Interviewer: What is the target?

Designer: It is a GATA-type domain-containing protein from Pseudomonas, possibly just one domain of it. The binding site consists mainly of a helix and the loops that follow it.

Interviewer: The target sequence is: MNCYICGVEAEAAYPYDGGERVTCRDCGVYQITDAVLRELGPRQLSLVGMREDLHRQRQIDAKLVADINTETVIWA

The starting binder, a 116-residue nanobody, is: QLQLVESGGGLVQAGGSMRLSCAASGSSKTIMSGWHRQAPGKQRELVAAIRGRFTNYDDSVKGRFTISRDNTKNTVYLQMNSLKVEDTAVYYCARLERIGGSHEYWGQGTQVTVSS

Predicted structure:
């Protein structure tokens, strides 16, 4: 599968806790909820905005997996 | 511009307790909050973080410190129990806020001194 943020082939992706956990070499490890996934297609994630948000989450705590959910998502 | 105000620091004897507060001025959406600390001559290190229902603690404080939040006051707390001399540091709150885009904010720091 391809990374939902940048389109690069993901190193890993699997179901996790009401969504998916994705490992992308360029965007890092993140989790994304089924609610956000259902909106993909007609909507796309912002490449710049979403990467920046995930990076900022990791600055606060690098051990909590950065999260994309309906409250945090940044659309293009 | 959002500003963070830390309070609650000071001097405490080993074994004591203290609660730090981090209030945000202004209206915004908090995505994630954390507490970091920096002891003299050491690098800043994560103490605790909270994002939604998820929390994380450094191993050195697990079981002694509790991070919590009060959304009605837009305030994040760090309850510190069973304090040790090794907990002496400047404590900084950090918050990830949505104001247009994602922005991280850091407090000025509050000194916590644990005496034996």
């Amino acid at each position: 599968m391809n990374c939902y943020i940048c389109g690069v082939e993901a190193e890993a992706a699997y179901p996790y806790d009401g969504g998916e956990r994705v490992t992308c070499r360029d965007c890092g490890v993140y989790q994304i909820t089924d609610a956000v996934l259902r909106e993909l297609g007609p909507r796309q994630l912002s490449l710049v905005g979403m990467r920046e948000d995930l990076h900022r989450q990791r600055q606060i705590d690098a051990k909590l997996v950065a999260d994309i959910n309906t409250e945090t998502v940044i659309w293009a | 511009q959002l500003q963070l105000v830390e309070s609650g620091g000071g001097l405490v004897q080993a074994g004591g307790s203290m609660r730090l507060s981090c209030a945000a001025s202004g209206s915004s959406k908090t995505i994630m909050s954390g507490w970091h600390r920096q002891a003299p001559g050491k690098q800043r290190e994560l103490v605790a973080a909270i994002r939604g229902r998820f929390t994380n603690y450094d191993d050195s404080v697990k079981g002694r410190f509790t991070i919590s939040r009060d959304n009605t006051k837009n305030t994040v707390y760090l309850q510190m129990n069973s304090l040790k001399v090794e907990d002496t540091a400047v404590y900084y709150c950090a918050r990830l806020e949505r104001i247009g885009g994602s922005h991280e904010y850091w407090g000025q720091g509050t000194q916590v001194t644990v005496s034996s």

How are the two modelled to meet?

Designer: The nanobody's three variable loops, CDR1 to CDR3, and part of its framework meet the target's helix from Asp53 to Ile60 and its loop residues between Asp61 and Ile74. Numbering runs sequentially along each chain, without an antibody scheme. All structures and binding effects here are computed, and only experiments could confirm them.

Interviewer: In the binder's CDR2, Asn56 hydrogen-bonds to target Asp61 and rests against Leu64. What does threonine in place of Asn56 do?

Designer: It is predicted to be beneficial, and this mutant becomes the current lead. Threonine keeps the bond and trades target Leu64 for Lys63, which also gains a contact with binder Leu46 and a salt bridge with binder Asp58. The compact side chain may let the surfaces settle together better.

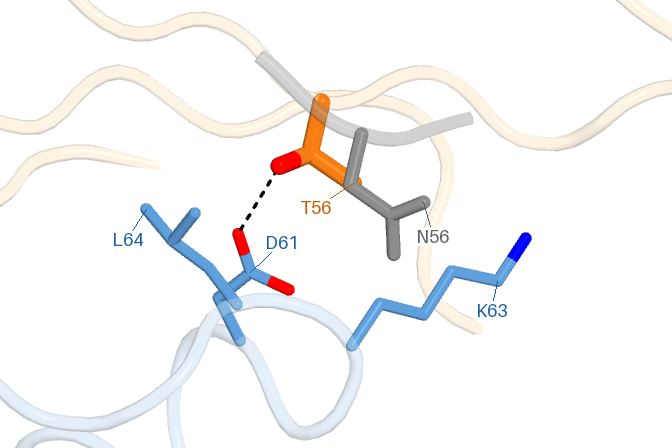
Threonine (orange) in place of binder Asn56 (gray), with target Asp61, Lys63 and Leu64 in blue. Throughout, dashed lines are the polar contacts of just the one model drawn; the description keeps to bonds found in a majority of the models.

Interviewer: Binder Arg51, also in CDR2, hydrogen-bonds to the target's Gln57 and Val65 backbone while lying against Leu64 and Asp67. What about proline in its place?

Designer: That is predicted to be severely deleterious, and no reliable binding arrangement emerges. Proline cannot donate those hydrogen bonds, and its ring may distort the backbone.

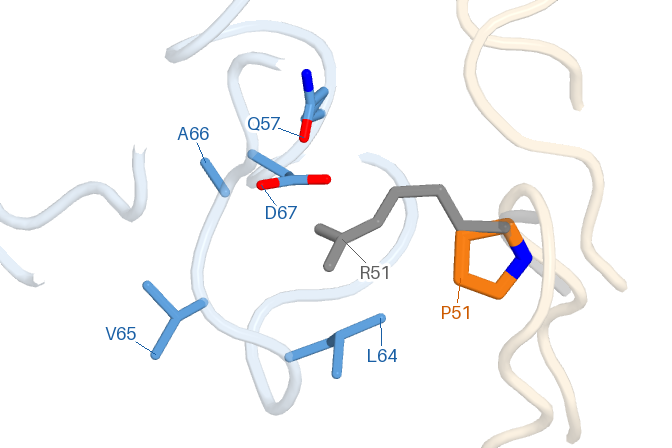
Proline in place of binder Arg51, overlaid on the lead's pose, with target Gln57, Leu64, Val65 and Asp67.

Interviewer: And glutamate in place of Arg51, facing the same partners?

Designer: This too is predicted to be very harmful, leaving the binder's placement uncertain. A shorter, negative side chain probably loses the backbone bond and repels target Asp67.

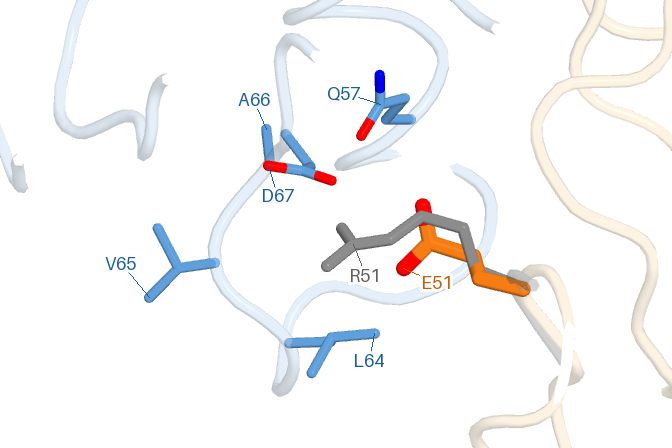
Glutamate in place of binder Arg51, overlaid on the lead's pose, with target Gln57, Val65 and Asp67.

Interviewer: In CDR3, binder Leu96 sits against target Arg56 and Gln57. How does isoleucine in its place fare?

Designer: The predicted effect is strongly deleterious, with no dependable model of the complex. Isoleucine is just as large but branches nearer the backbone, so the fit against the helix may depend on exact shape.

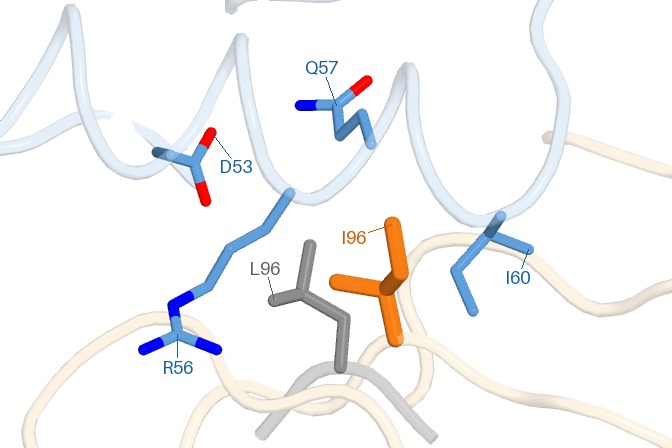
Isoleucine in place of binder Leu96, with target Asp53, Arg56, Gln57 and Ile60.

Interviewer: Binder Tyr57 in CDR2 only grazes target Lys63. What happens with alanine in its place?

Designer: The mutation is predicted to be harmful, and the binding geometry is unresolved. So faint a contact hardly explains that; perhaps the ring supports the nanobody's own structure.

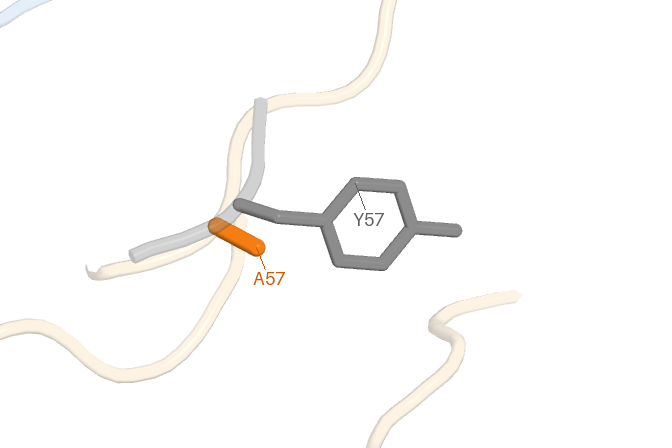
Alanine in place of binder Tyr57, with no target residue near enough to show.

Interviewer: Binder Ser102 in CDR3 hydrogen-bonds to target Asp53 and, through its backbone, to target Arg56. What of threonine in place of Ser102?

Designer: It is predicted to be deleterious, and the binder cannot be placed with confidence. The hydroxyl survives, but the added methyl may crowd the site or turn that hydroxyl away.

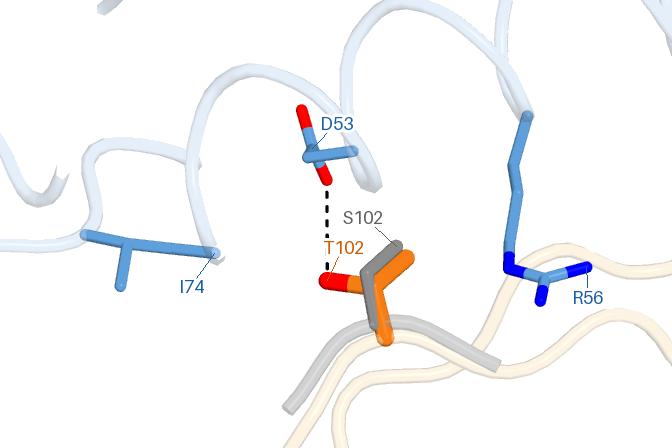
Threonine in place of binder Ser102, with target Asp53, Arg56 and Ile74.

Interviewer: The current lead's Thr56 bonds to target Asp61 and touches Lys63. Suppose tyrosine goes in its place?

Designer: The prediction is that it is very harmful. No trustworthy arrangement appears, possibly because the bulky ring cannot fit where threonine does, and its hydroxyl would lie much farther out.

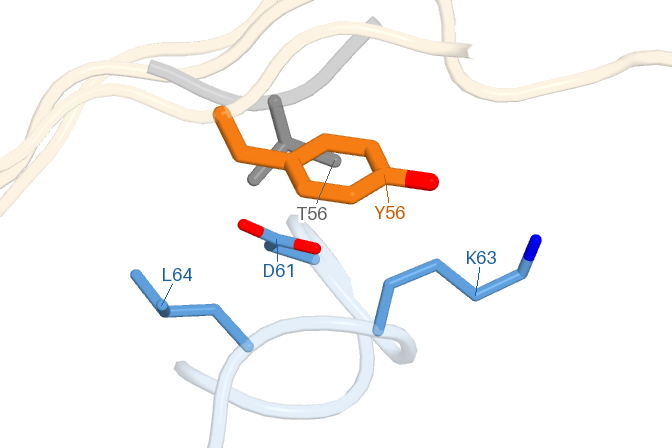
Tyrosine in place of binder Thr56, with target Asp61, Lys63 and Leu64.

Interviewer: Binder His103 in CDR3 just brushes target Arg56. What does aspartate in place of His103 do?

Designer: Aspartate is predicted to be harmful, and the complex is poorly defined. An acid near arginine might seem attractive, and the contacts do not explain the loss. A change in loop shape is one possibility.

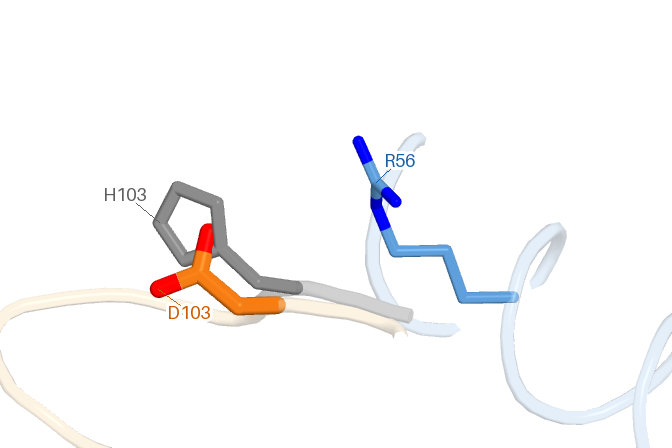
Aspartate in place of binder His103, with target Arg56.

Interviewer: Its neighbour Glu104 lies against target Arg56 and Gln59. How about leucine in place of Glu104?

Designer: That is predicted to be strongly beneficial, and it joins Thr56 in the current lead. Leucine keeps both contacts and reaches target Ile60, although binder Leu46 loses touch with target Lys63. Covering a hydrophobic residue probably pays better than placing a charge here. The glutamate's salt bridge to target Arg56 in the starting design is already absent before this mutation.

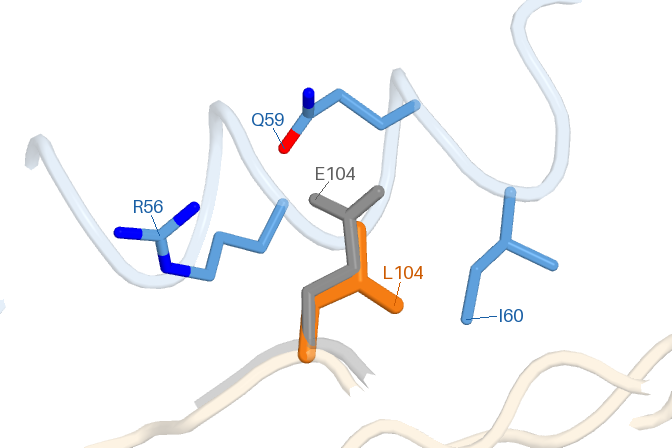
Leucine in place of binder Glu104, with target Arg56, Gln59 and Ile60.

Interviewer: Binder Gly34 in CDR1 has only a glancing contact with target Ile60. What about isoleucine in its place?

Designer: It is predicted to be highly deleterious, with no convincing bound structure. There may be no room for a side chain, even a hydrophobic one beside a hydrophobic partner.

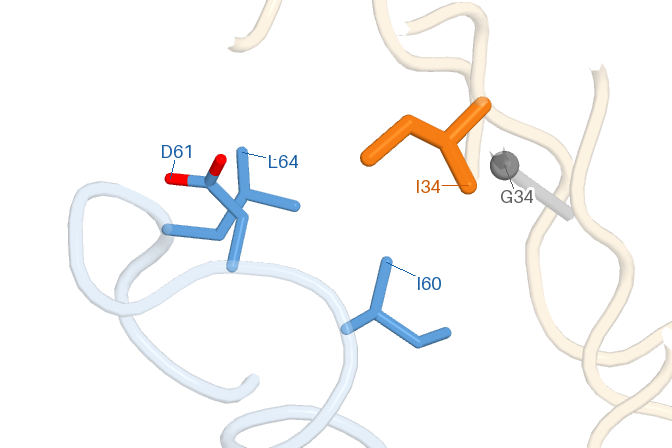
Isoleucine in place of binder Gly34, with target Ile60, Asp61 and Leu64.

Interviewer: Binder Thr56 now touches just target Asp61, still with a hydrogen bond. What follows from phenylalanine in its place?

Designer: This mutation is predicted to be harmful. The ring leans on target Leu64 and gives up Asp61. Together with the tyrosine mutant, that suggests a small hydrogen-bonding residue suits this spot.

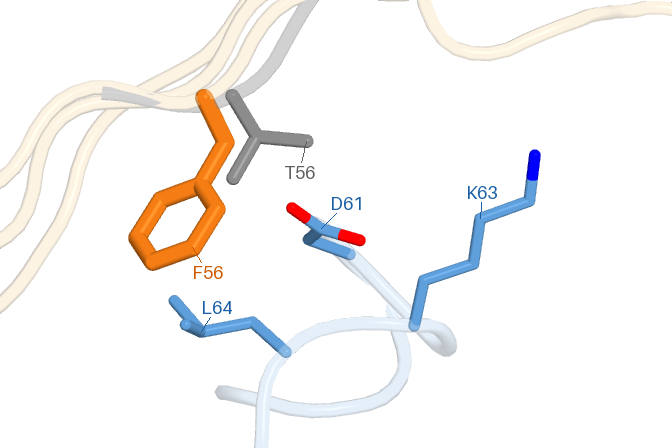
Phenylalanine in place of binder Thr56, with target Asp61, Lys63 and Leu64.

Interviewer: Binder Arg51 still engages target Gln57, Leu64, Val65 and Asp67. How does glutamine in its place do?

Designer: Glutamine is predicted to be deleterious. It only skims target Gln57, Leu64 and Asp67, while binder Phe54 picks up a contact with that leucine. Though polar, it seems too short to reproduce arginine's bonds.

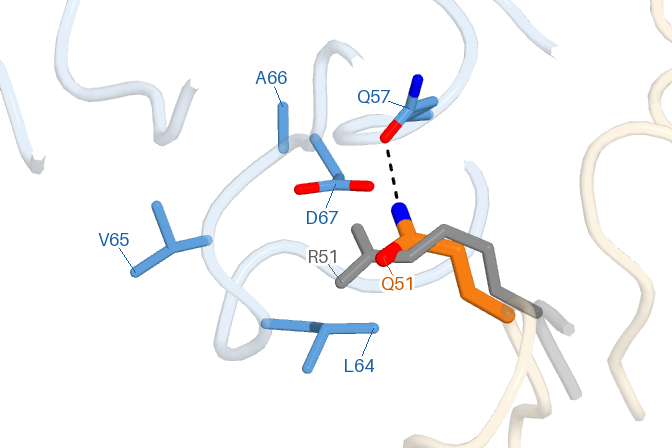
Glutamine in place of binder Arg51, with target Gln57, Leu64, Val65 and Asp67.

Interviewer: And glutamine in place of binder Leu96, which rests on target Arg56 and Gln57?

Designer: The predicted effect is severely harmful. Glutamine hydrogen-bonds to the side chain and backbone of target Asp53 and keeps Arg56, but loses Gln57. New bonds apparently cannot repay the cost of burying a polar group and losing leucine's fit.

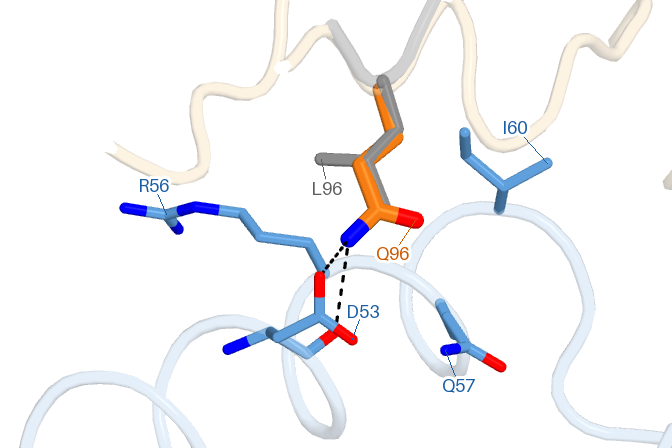
Glutamine in place of binder Leu96, with target Asp53, Arg56, Gln57 and Ile60.

Interviewer: What about methionine in place of binder Arg51, the residue bonded to target Gln57 and Val65?

Designer: It is predicted to be harmful. Methionine lies along target Gln57, Leu64 and Asp67 but makes neither hydrogen bond, which suggests that arginine's charged tip matters as well as its length.

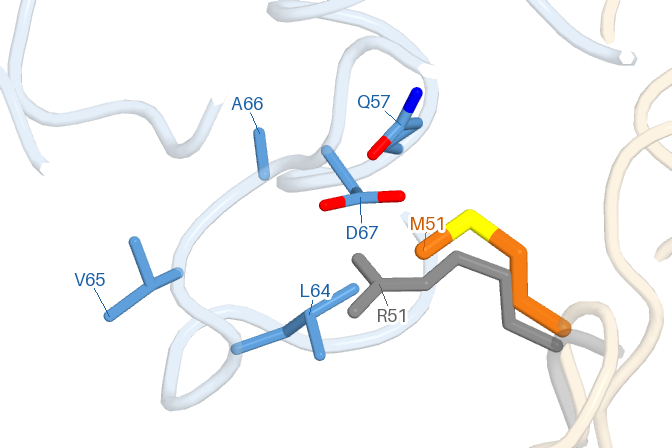
Methionine in place of binder Arg51, with target Gln57, Leu64, Val65 and Asp67.

Interviewer: In CDR1, binder Ile31 touches target Thr72. What does tyrosine in place of Ile31 do?

Designer: It is predicted to be neutral, so the current lead stands. Tyrosine keeps target Thr72 and adds Gln57, and binder Ser102 regains its backbone bond to target Arg56. However, binder Lys29 stops resting on target Glu71, and binder Arg98 loses its bond to target Thr72 and its contact with Ile74. The gains and losses plausibly cancel.

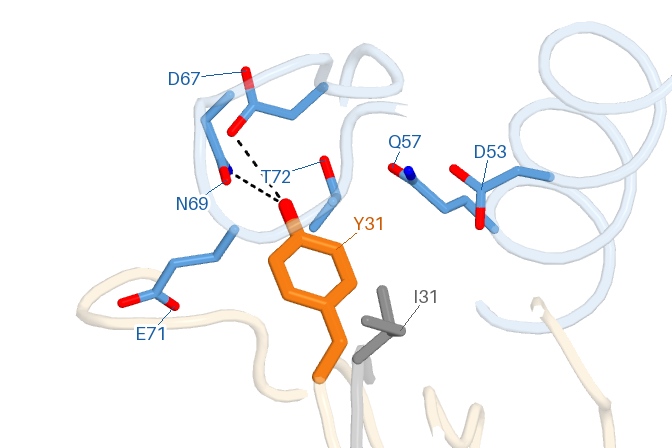
Tyrosine in place of binder Ile31, with target Gln57, Glu71 and Thr72.

Interviewer: Binder Arg98 in CDR3 forms a salt bridge with target Asp53, bonds to the Thr72 backbone and touches Ile74. What about glutamine in its place?

Designer: The swap is predicted to be harmless but no improvement, and it is not carried forward. Only the backbone bond remains, so the salt bridge and the contact with target Ile74 may contribute little overall.

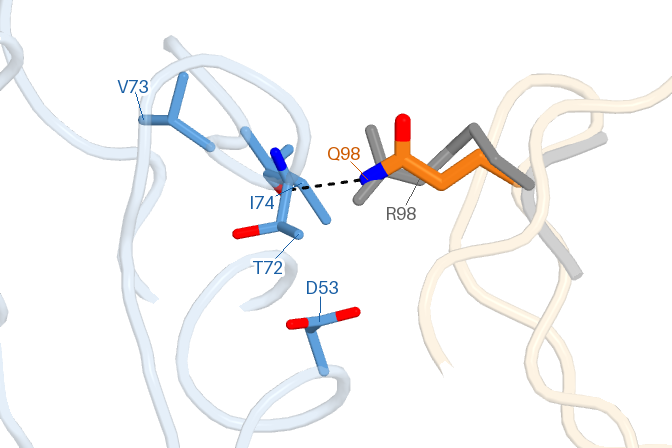
Glutamine in place of binder Arg98, with target Asp53, Thr72 and Ile74.

Interviewer: Binder Phe54 in CDR2 has no consistent contact with the target. How does glutamate in place of Phe54 fare?

Designer: It is predicted to be helpful and enters the current lead. Glutamate settles against target Leu64, presumably through its carbon stem. That contact alone is a thin explanation; a charged group may also suit a partly exposed position better than an aromatic ring.

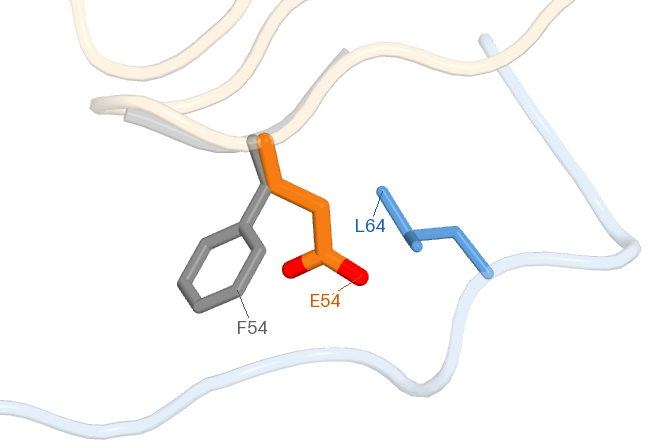
Glutamate in place of binder Phe54, with target Leu64.

Interviewer: In this lead, Arg51 keeps its contacts with target Gln57, Leu64, Val65 and Asp67. What does threonine in its place do?

Designer: Threonine is predicted to be deleterious. Only a faint touch on target Leu64 remains, probably because the short side chain cannot span the gap.

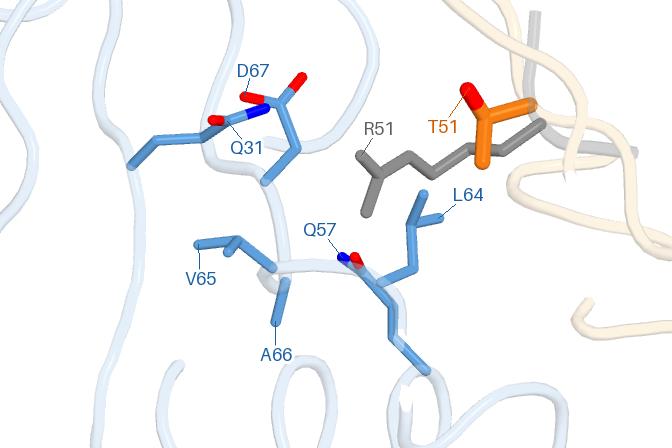
Threonine in place of binder Arg51, with target Gln57, Leu64, Val65 and Asp67.

Interviewer: Which design comes out best overall?

Designer: The one with threonine in place of Asn56, leucine in place of Glu104 and glutamate in place of Phe54. It is predicted to be far better than the start, with moderate confidence in the modelled interface.

Its sequence is: QLQLVESGGGLVQAGGSMRLSCAASGSSKTIMSGWHRQAPGKQRELVAAIRGRETTYDDSVKGRFTISRDNTKNTVYLQMNSLKVEDTAVYYCARLERIGGSHLYWGQGTQVTVSS

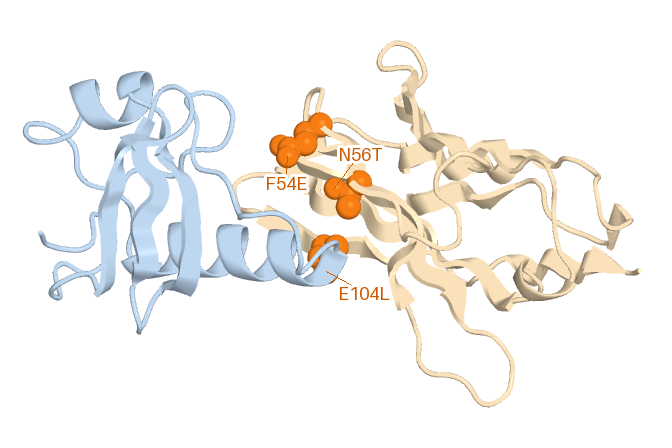
The final complex, with the target pale blue, the binder pale orange and its Glu54, Thr56 and Leu104 side chains as orange spheres.

Interviewer: So what does this target want from a binder?

Designer: The predictions favor well-fitted hydrophobic side chains against the target's helix: binder Leu96 on target Arg56 and Gln57, and binder Leu104 reaching target Ile60. Toward the target's loops they favor precise hydrogen bonding, with a long, positive arginine at binder position 51 reaching the Val65 backbone, and a small threonine at binder position 56 meeting Asp61. They also prefer serine to threonine at binder position 102, beside target Asp53, and glutamate to phenylalanine at binder position 54. Binder positions 31 and 98 each tolerate the one alternative tried.

On the binder, the predictions argue against replacing Arg51, especially with proline or glutamate, and against aromatic rings at 56, early branching or polarity at 96, and bulk at 34. They also favor keeping Tyr57 and His103, even though both scarcely reach the target.